Mutational analysis of an antibody Fv against a Brassica Copia-like domain

The target was the retrotransposon Copia-like N-terminal domain-containing protein of Brassica oleracea var. oleracea.

Target sequence: MANIEKLQFPALKITGESYIGWVTNVKPYIVMKKITETVKIGNKSSPEHIAEAIIFLKKHLDENLTHDYARVEDSAELWQTLKERFDNQREVNLPHAL

Starting Fv, numbered sequentially along each chain: VH: EVQLVESGGGLIQPGGSLRLSCAASGLTFSYYIFSWVRQAPGKGLEWVSVIYPDGTTAYADSVKGRFTISRDNSKNTLYLQMNSLRAEDTAVYYCARSNWAFHSWGQGTLVTVSS VL: DIQMTQSPSSLSASVGDRVTITCQASQDILDWFNWYQQKPGKAPKLLIYDATNLQTGVPSRFSGSGSGTDFTFTISSLQPEDIATYYCQQVESPEPTFGQGTRLEIK

Modelled complex:
Amino acid sequence: MANIEKLQFPALKITGESYIGWVTNVKPYIVMKKITETVKIGNKSSPEHIAEAIIFLKKHLDENLTHDYARVEDSAELWQTLKERFDNQREVNLPHAL
Amino acid sequence: EVQLVESGGGLIQPGGSLRLSCAASGLTFSYYIFSWVRQAPGKGLEWVSVIYPDGTTAYADSVKGRFTISRDNSKNTLYLQMNSLRAEDTAVYYCARSNWAFHSWGQGTLVTVSS
Amino acid sequence: DIQMTQSPSSLSASVGDRVTITCQASQDILDWFNWYQQKPGKAPKLLIYDATNLQTGVPSRFSGSGSGTDFTFTISSLQPEDIATYYCQQVESPEPTFGQGTRLEIK
Repeated sequence: MANIEKLQFPALKITGESYIGWVTNVKPYIVMKKITETVKIGNKSSPEHIAEAIIFLKKHLDENLTHDYARVEDSAELWQTLKERFDNQREVNLPHAL
Repeated sequence: EVQLVESGGGLIQPGGSLRLSCAASGLTFSYYIFSWVRQAPGKGLEWVSVIYPDGTTAYADSVKGRFTISRDNSKNTLYLQMNSLRAEDTAVYYCARSNWAFHSWGQGTLVTVSS
Repeated sequence: DIQMTQSPSSLSASVGDRVTITCQASQDILDWFNWYQQKPGKAPKLLIYDATNLQTGVPSRFSGSGSGTDFTFTISSLQPEDIATYYCQQVESPEPTFGQGTRLEIK
């Protein structure tokens, strides 16, 4: 729980051009938090792990995206929806994690 | 650009200890996840240990309790303390930046454990 | 513990051949999966990340596909410099694992 309030990397912009960089930063933190099941469709994660994932994912969305997805409370649904919306902008640009 | 340079390998008897170092440059060290990966002669890659920016660590079962990964962000250096060494620990040890894929690798340092 | 089973263990092919290597995970790992090339005497080099994305500077004859448990790596037209051992890797767990490797030789 501690330190999820501080951004570890830039938030995903509603324009979507930053999705590849954003998702490659999100994945290792989900792995580090040991909550990778929470983003798989049909998972049996505890409410606490789902809440942790939702808080982390939404914290790293820009304000407009946070408003768009405010009612989504299932982390796997949020993950898949963001992928479907933005992963069609495939430019191979790995972000510099400056 | 990004450079990782391992050191500290050598010949040691079973039961001995070694400390490996990995000096990093060309990146903001404190932001990254680092791993040690080893390769025994003629064998495949075996992940050994990882350390995250917040200090969280994980280890392969084969080394748990004997090896300790650590980092010194002020020196941009990753360490692997290896205790109670066994013949099966003989390998080239690579450090790698492992945030997501293992994008950058050192050239490795050889550890030989032999009676 | 996630096991990565790579096939074949070795293969020989001629320059210009299409080469395919497969990797199977013991459980669903999404597309959190990478391919590496290791030439003799060298450190491994990342070729493909997220199952399908070509790393910058990697020739376009290399490609990857798959998700979930079944992954495929393809060289569309084998070149002499592609002699290497190829490894798959899952990164879905805090303890990532590699496949056992596929040694590729030119006939």

All structures and binding outcomes reported here were computed, not measured.

Trial 1 tested VL W32E + VL P94F. W32, in CDR-L1, lay against target K27, V31, T36, V39 and W79, and P94, in CDR-L3, against target V31 and K34. For this variant, binding probably deteriorated sharply. No reliable pose emerged. A carboxylate would have suited this largely nonpolar patch poorly, although F94 may also have contributed.

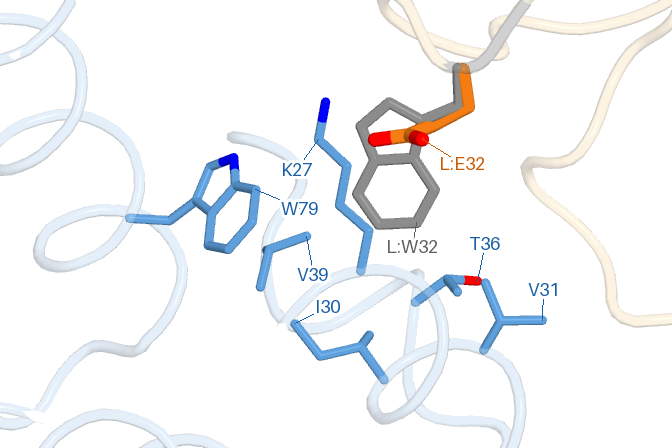
VL W32E overlaid on the parent pose near target K27, V31 and W79, with the old side chain gray, the new one orange and target residues blue. Only one of the repeated predictions is pictured each time, with dashes for its possible hydrogen bonds; only those that persist from model to model count as bonds in the text.

Trial 2 tested VH Y31H + VL D50Q. Y31 (CDR-H1) had no stable target contact, while D50 (CDR-L2) formed a salt bridge with target K27. According to the prediction, the pair made the binder worse at holding the target. The complex could not be modelled with confidence. Replacing the bridging aspartate with a longer, neutral side chain was a plausible cause.

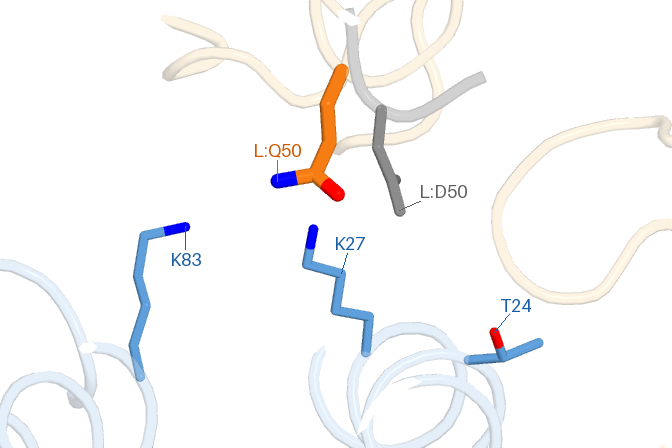
VL D50Q with target T24, K27 and K83.

Trial 3 tested VH Y32K + VL T52K, in CDR-H1 and CDR-L2. Neither original residue engaged the target consistently. The mutations likely left complex formation unaffected, and the parent sequence was retained. VH K32 remained unengaged, and VL K52 approached target R90, apparently with little penalty from the like charges.

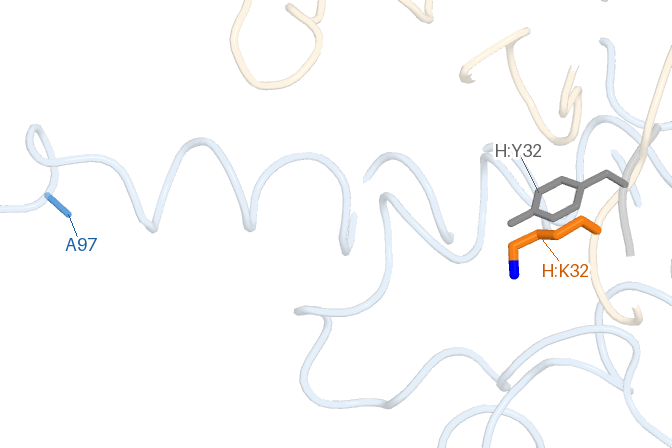
VH Y32K with target A97.

Trial 4 tested VH I33M + VL E92K. I33 (CDR-H1) rested on target P28. E92 (CDR-L3) hydrogen-bonded to target T36 and formed a salt bridge with K40, but lay near the like-charged E37. The computed verdict was detrimental. The binding mode became uncertain, possibly because K92 would repel target K40 or because flexible methionine fitted P28 less well.

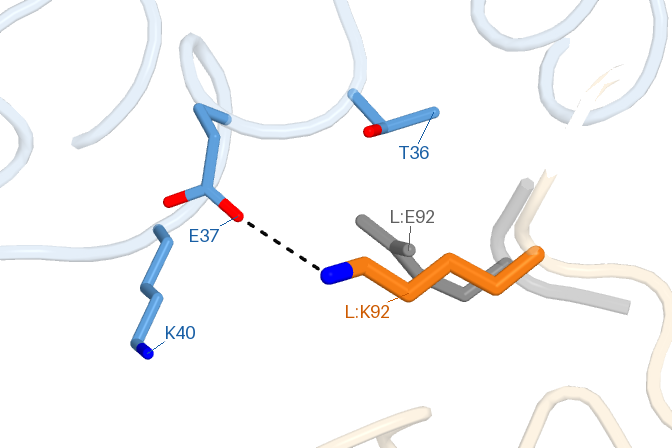
VL E92K with target T36, E37 and K40.

Trial 5 tested VH Y32W + VL D50Y, replacing an unengaged residue and the salt-bridge partner of target K27. With these mutations, affinity was expected to fall. No dependable pose was obtained. As with glutamine, tyrosine at VL 50 removed the charge while adding bulk, which may have crowded the target helix.

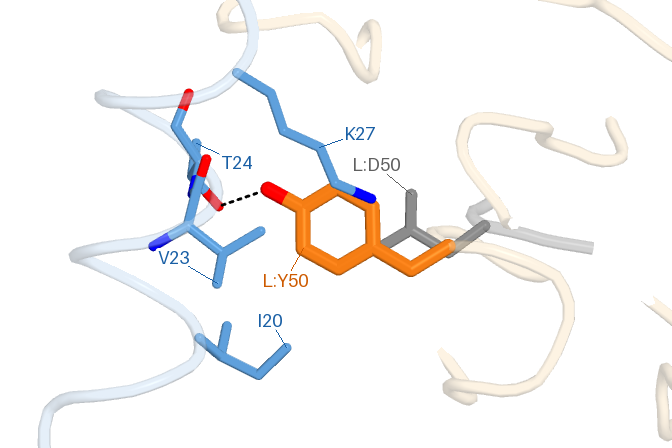
VL D50Y with target I20, V23, T24 and K27.

Trial 6 tested VH W100Y + VL P94K. W100 (CDR-H3) lay against target T24 and K27, and P94 against target V31 and K34. Binding probably deteriorated. The variant could not be placed confidently. Lysine would have loosened a proline-constrained loop and brought positive charge near target K34, but its effect was not separated from that of Y100.

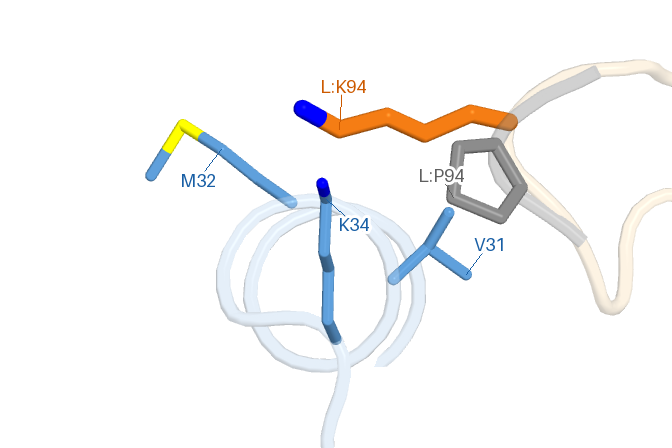
VL P94K with target V31, M32 and K34.

Trial 7 tested VL T52D + VL S93Q. T52 had no persistent contact, and S93 (CDR-L3) only grazed target V31. The prediction rated the binder no better or worse at holding the target, so the parent sequence stood. D52 stayed unengaged and Q93 still only grazed V31, suggesting that both positions were peripheral.

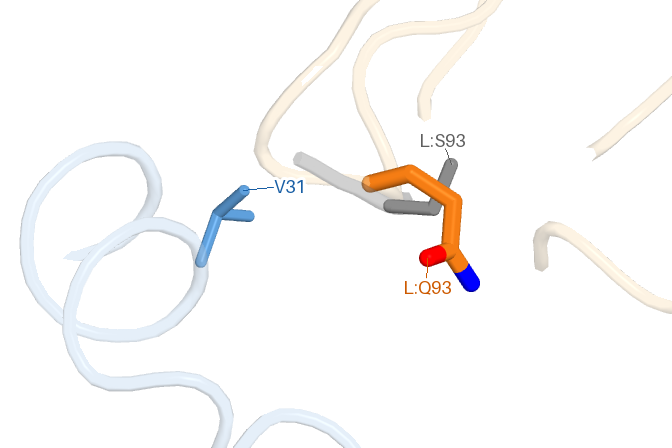
VL S93Q with target V31.

Trial 8 tested VH Y31E + VL D31N. Y31 was unengaged, whereas D31 (CDR-L1) formed a salt bridge with target K83. The pair likely had little effect on complex formation and was not adopted. The pose shifted, with VH E31 making no lasting contact and VL N31 brushing target K27. The bridge thus seemed dispensable, although the shift complicated that reading.

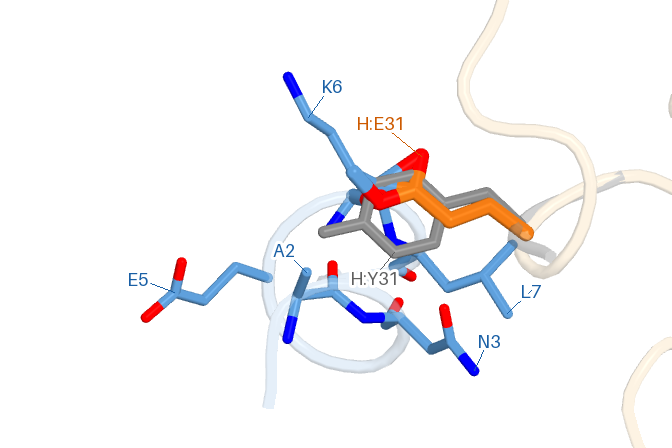
VH Y31E, with the parent binder overlaid on the new pose, near target A2, N3, E5, K6 and L7.

Trial 9 tested VL W32Y + VL Y49H. W32 covered the target patch around V31 and W79, and the framework residue Y49 lightly touched target V92. The computed verdict was strongly detrimental. No credible pose was found. The tyrosine hydroxyl may have been poorly accommodated among nonpolar residues, or H49 may have disturbed the neighboring CDR-L2.

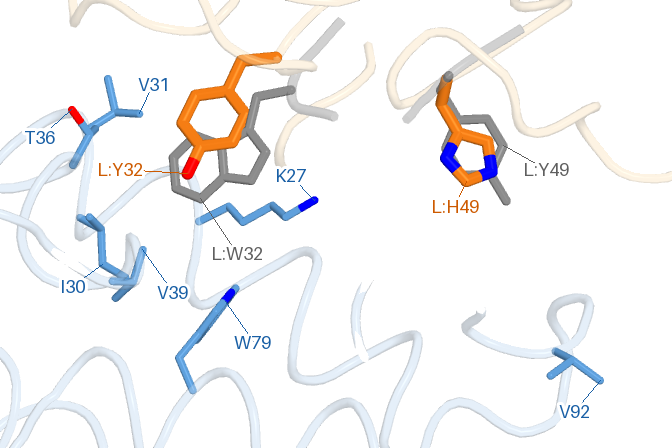
VL W32Y + VL Y49H with target K27, V31, W79 and V92.

Trial 10 tested VH Y31A + VL S93W. Y31 had no regular partner, and S93 lay at the edge of target V31. Affinity was expected to fall, and the modelled pose became unreliable. The parent's contacts did not explain this, although VL 93 may have had room for glutamine but not tryptophan.

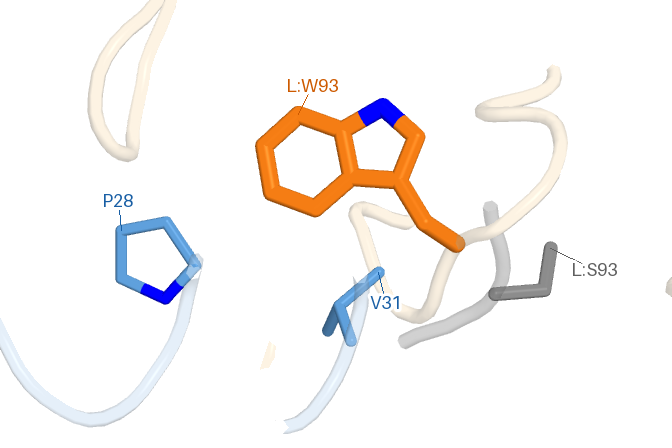
VL S93W with target P28 and V31.

Trial 11 tested VL N53Y + VL E92W. N53 (CDR-L2) made no sustained contact, while E92 bonded to target T36 and K40 and sat near E37. Binding probably improved greatly, and the variant became the parent sequence. Y53 packed against target R90. W92 kept the hydrogen bond to target T36 and spread across T36, E37 and K40. VL D28 gained packing on target K40, while VL W32 lost target V39. Added aromatic surface and relief of repulsion from E37 apparently outweighed the lost salt bridge.

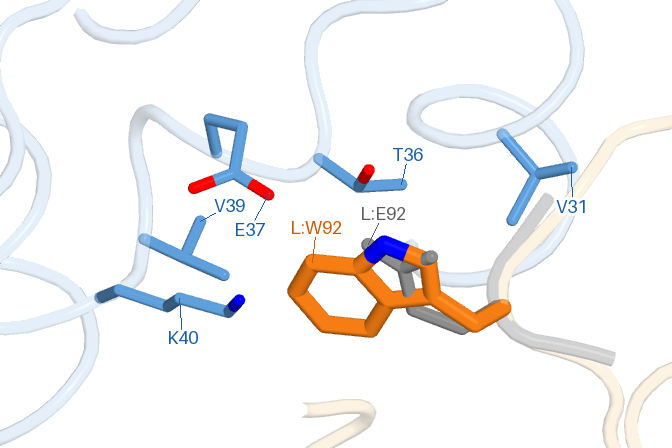
VL E92W with target T36, E37 and K40.

Trial 12 tested VH T56W + VH W100G. In the new parent, T56 (CDR-H2) contacted target M32 and W100 contacted target T24. According to the prediction, the pair made the binder better at holding the target, and both mutations were carried forward. W56 lay on target M32, while G100 only skimmed T24 and P28. The indole may have covered the methionine more fully, or glycine may have let CDR-H3 settle more easily.

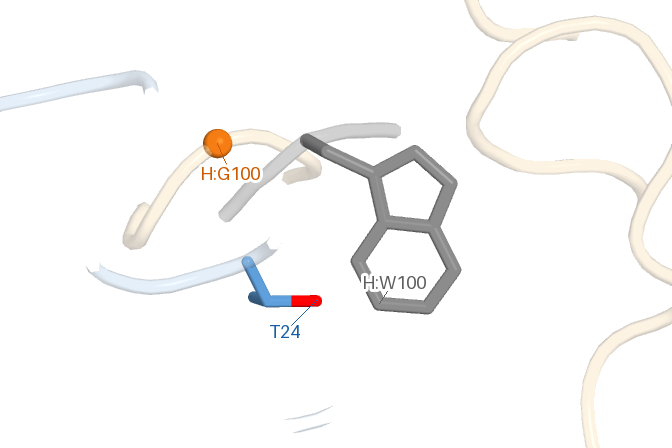
VH W100G with target T24.

Trial 13 tested VL W32F + VL D50G. W32 then contacted target K27, I30, V31, T36 and W79, and D50 still paired with K27. The mutations likely favored complex formation and entered the parent sequence. F32 kept those contacts except T36, and G50 scarcely reached K27. VL D31 gained a backbone hydrogen bond to target K27, VL L30 reached target V39, and VH I33 reached target Y29, while VL W92 lost its hydrogen bond to target T36. The smaller residues may have allowed a closer fit that offset the lost salt bridge, which the larger Q50 and Y50 could not offer.

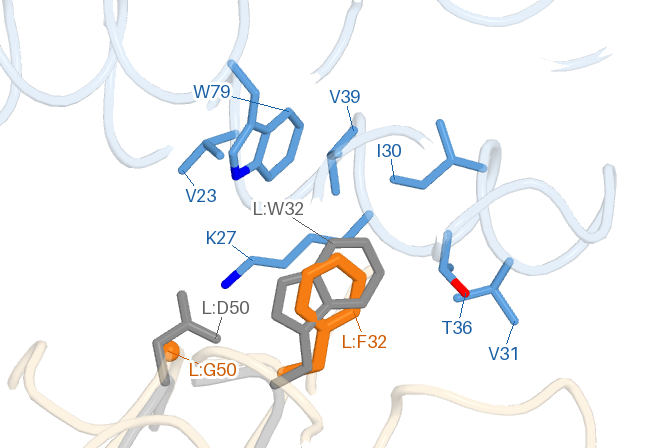
VL W32F + VL D50G with target K27, I30, V31 and W79.

Trial 14 tested VL Y53N + VL W92D. In this parent, Y53 packed on target I20 and D87 and hydrogen-bonded to D87, while W92 covered target T36, E37 and K40. The computed verdict was strongly detrimental. N53 retained only I20, and D92 formed a salt bridge with target K40 but lay near E37. VL D28 lost its packing on target K40, and VL Y49 its packing on target T24. An ion pair seemed a poor substitute for the two aromatic contacts.

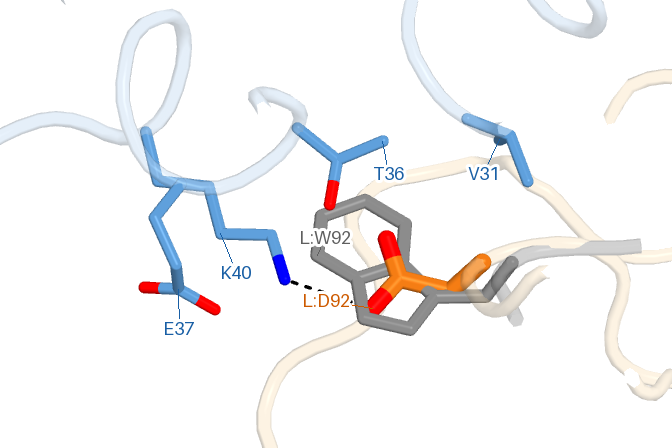
VL W92D with target T36, E37 and K40.

Trial 15 tested VL F32W + VL Y53N, restoring two starting residues. F32 occupied the target patch around V31, and Y53 spanned target I20 and D87. Affinity was expected to fall. W32 regained target T36, VL W92 recovered its hydrogen bond there, and VH N99 bonded to target N25. However, N53 hardly reached target I20, and three contacts disappeared: VL L30 with target V39, VL Y49 with target T24, and the VL D31 backbone bond with target K27. The milder decline than in trial 14, which shared Y53N, suggested that W92 was valuable.

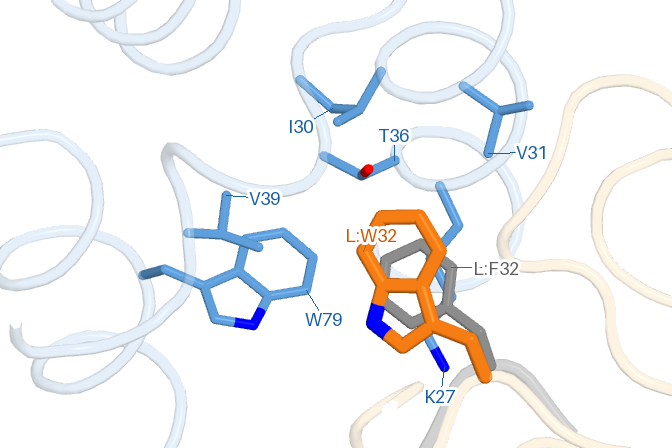
VL F32W with target K27, V31, T36 and W79.

Trial 16 tested VL D28L + VL Y53L. D28 (CDR-L1) packed on target K40 and made a backbone hydrogen bond to it, while Y53 engaged target I20 and D87. Binding probably deteriorated sharply. L28 preserved both K40 contacts, though without the complementary charge. L53 packed on target I20 and R90 but lost D87, and the L30 and Y49 contacts with target V39 and T24 again vanished. Every replacement of Y53 had cost the T24 contact, suggesting that this tyrosine helped seat the surrounding region.

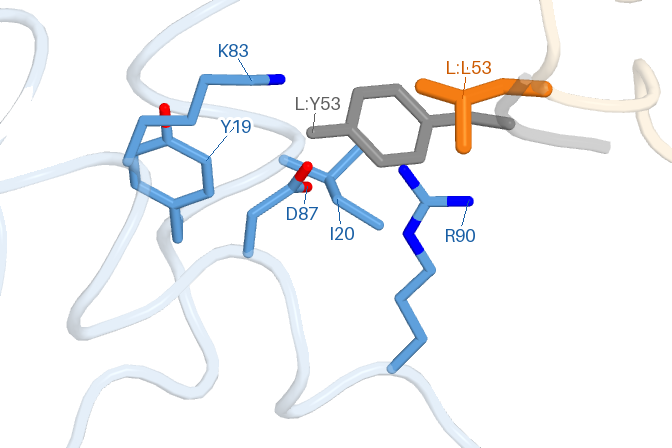
VL Y53L with target I20, D87 and R90.

The best design came from trial 13 and carried VH T56W + VH W100G + VL W32F + VL D50G + VL N53Y + VL E92W. It had a confidently modelled interface and was predicted to bind far better than the starting Fv.

Final sequence: VH: EVQLVESGGGLIQPGGSLRLSCAASGLTFSYYIFSWVRQAPGKGLEWVSVIYPDGWTAYADSVKGRFTISRDNSKNTLYLQMNSLRAEDTAVYYCARSNGAFHSWGQGTLVTVSS VL: DIQMTQSPSSLSASVGDRVTITCQASQDILDFFNWYQQKPGKAPKLLIYGATYLQTGVPSRFSGSGSGTDFTFTISSLQPEDIATYYCQQVWSPEPTFGQGTRLEIK

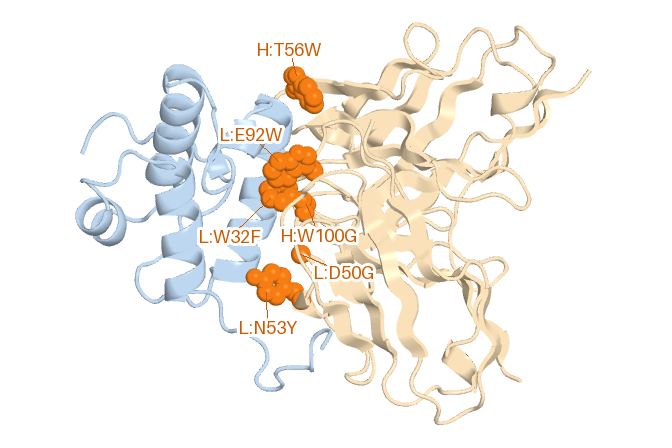
The final complex, with the target pale blue, the binder pale orange and side chains differing from the start shown as orange spheres.

Overall, the predictions favored aromatic and nonpolar coverage of the target's helices, mainly by VL. The preferred combination placed phenylalanine at VL 32 against target K27, I30, V31 and W79, tryptophan at VL 92 across target T36, E37 and K40, and a hydrogen-bonding tyrosine at VL 53 between target I20 and D87. In VH, I33, Y52 and W56 covered target P28, Y29 and M32, and glycine was accommodated at VH 100 and VL 50. Supporting contacts came from VL D28 and L30 at target K40, VL D31 at target K27 and K83, VL Y49 at target I20 and T24, and VL P94 at target V31 and K34. Because mutations were always paired, individual contributions remained inferences. The predictions disfavored variants with polar groups at VL 32, larger residues at VL 50, charge at VL 92, tryptophan at VL 93, or replacement of VL Y53 or P94.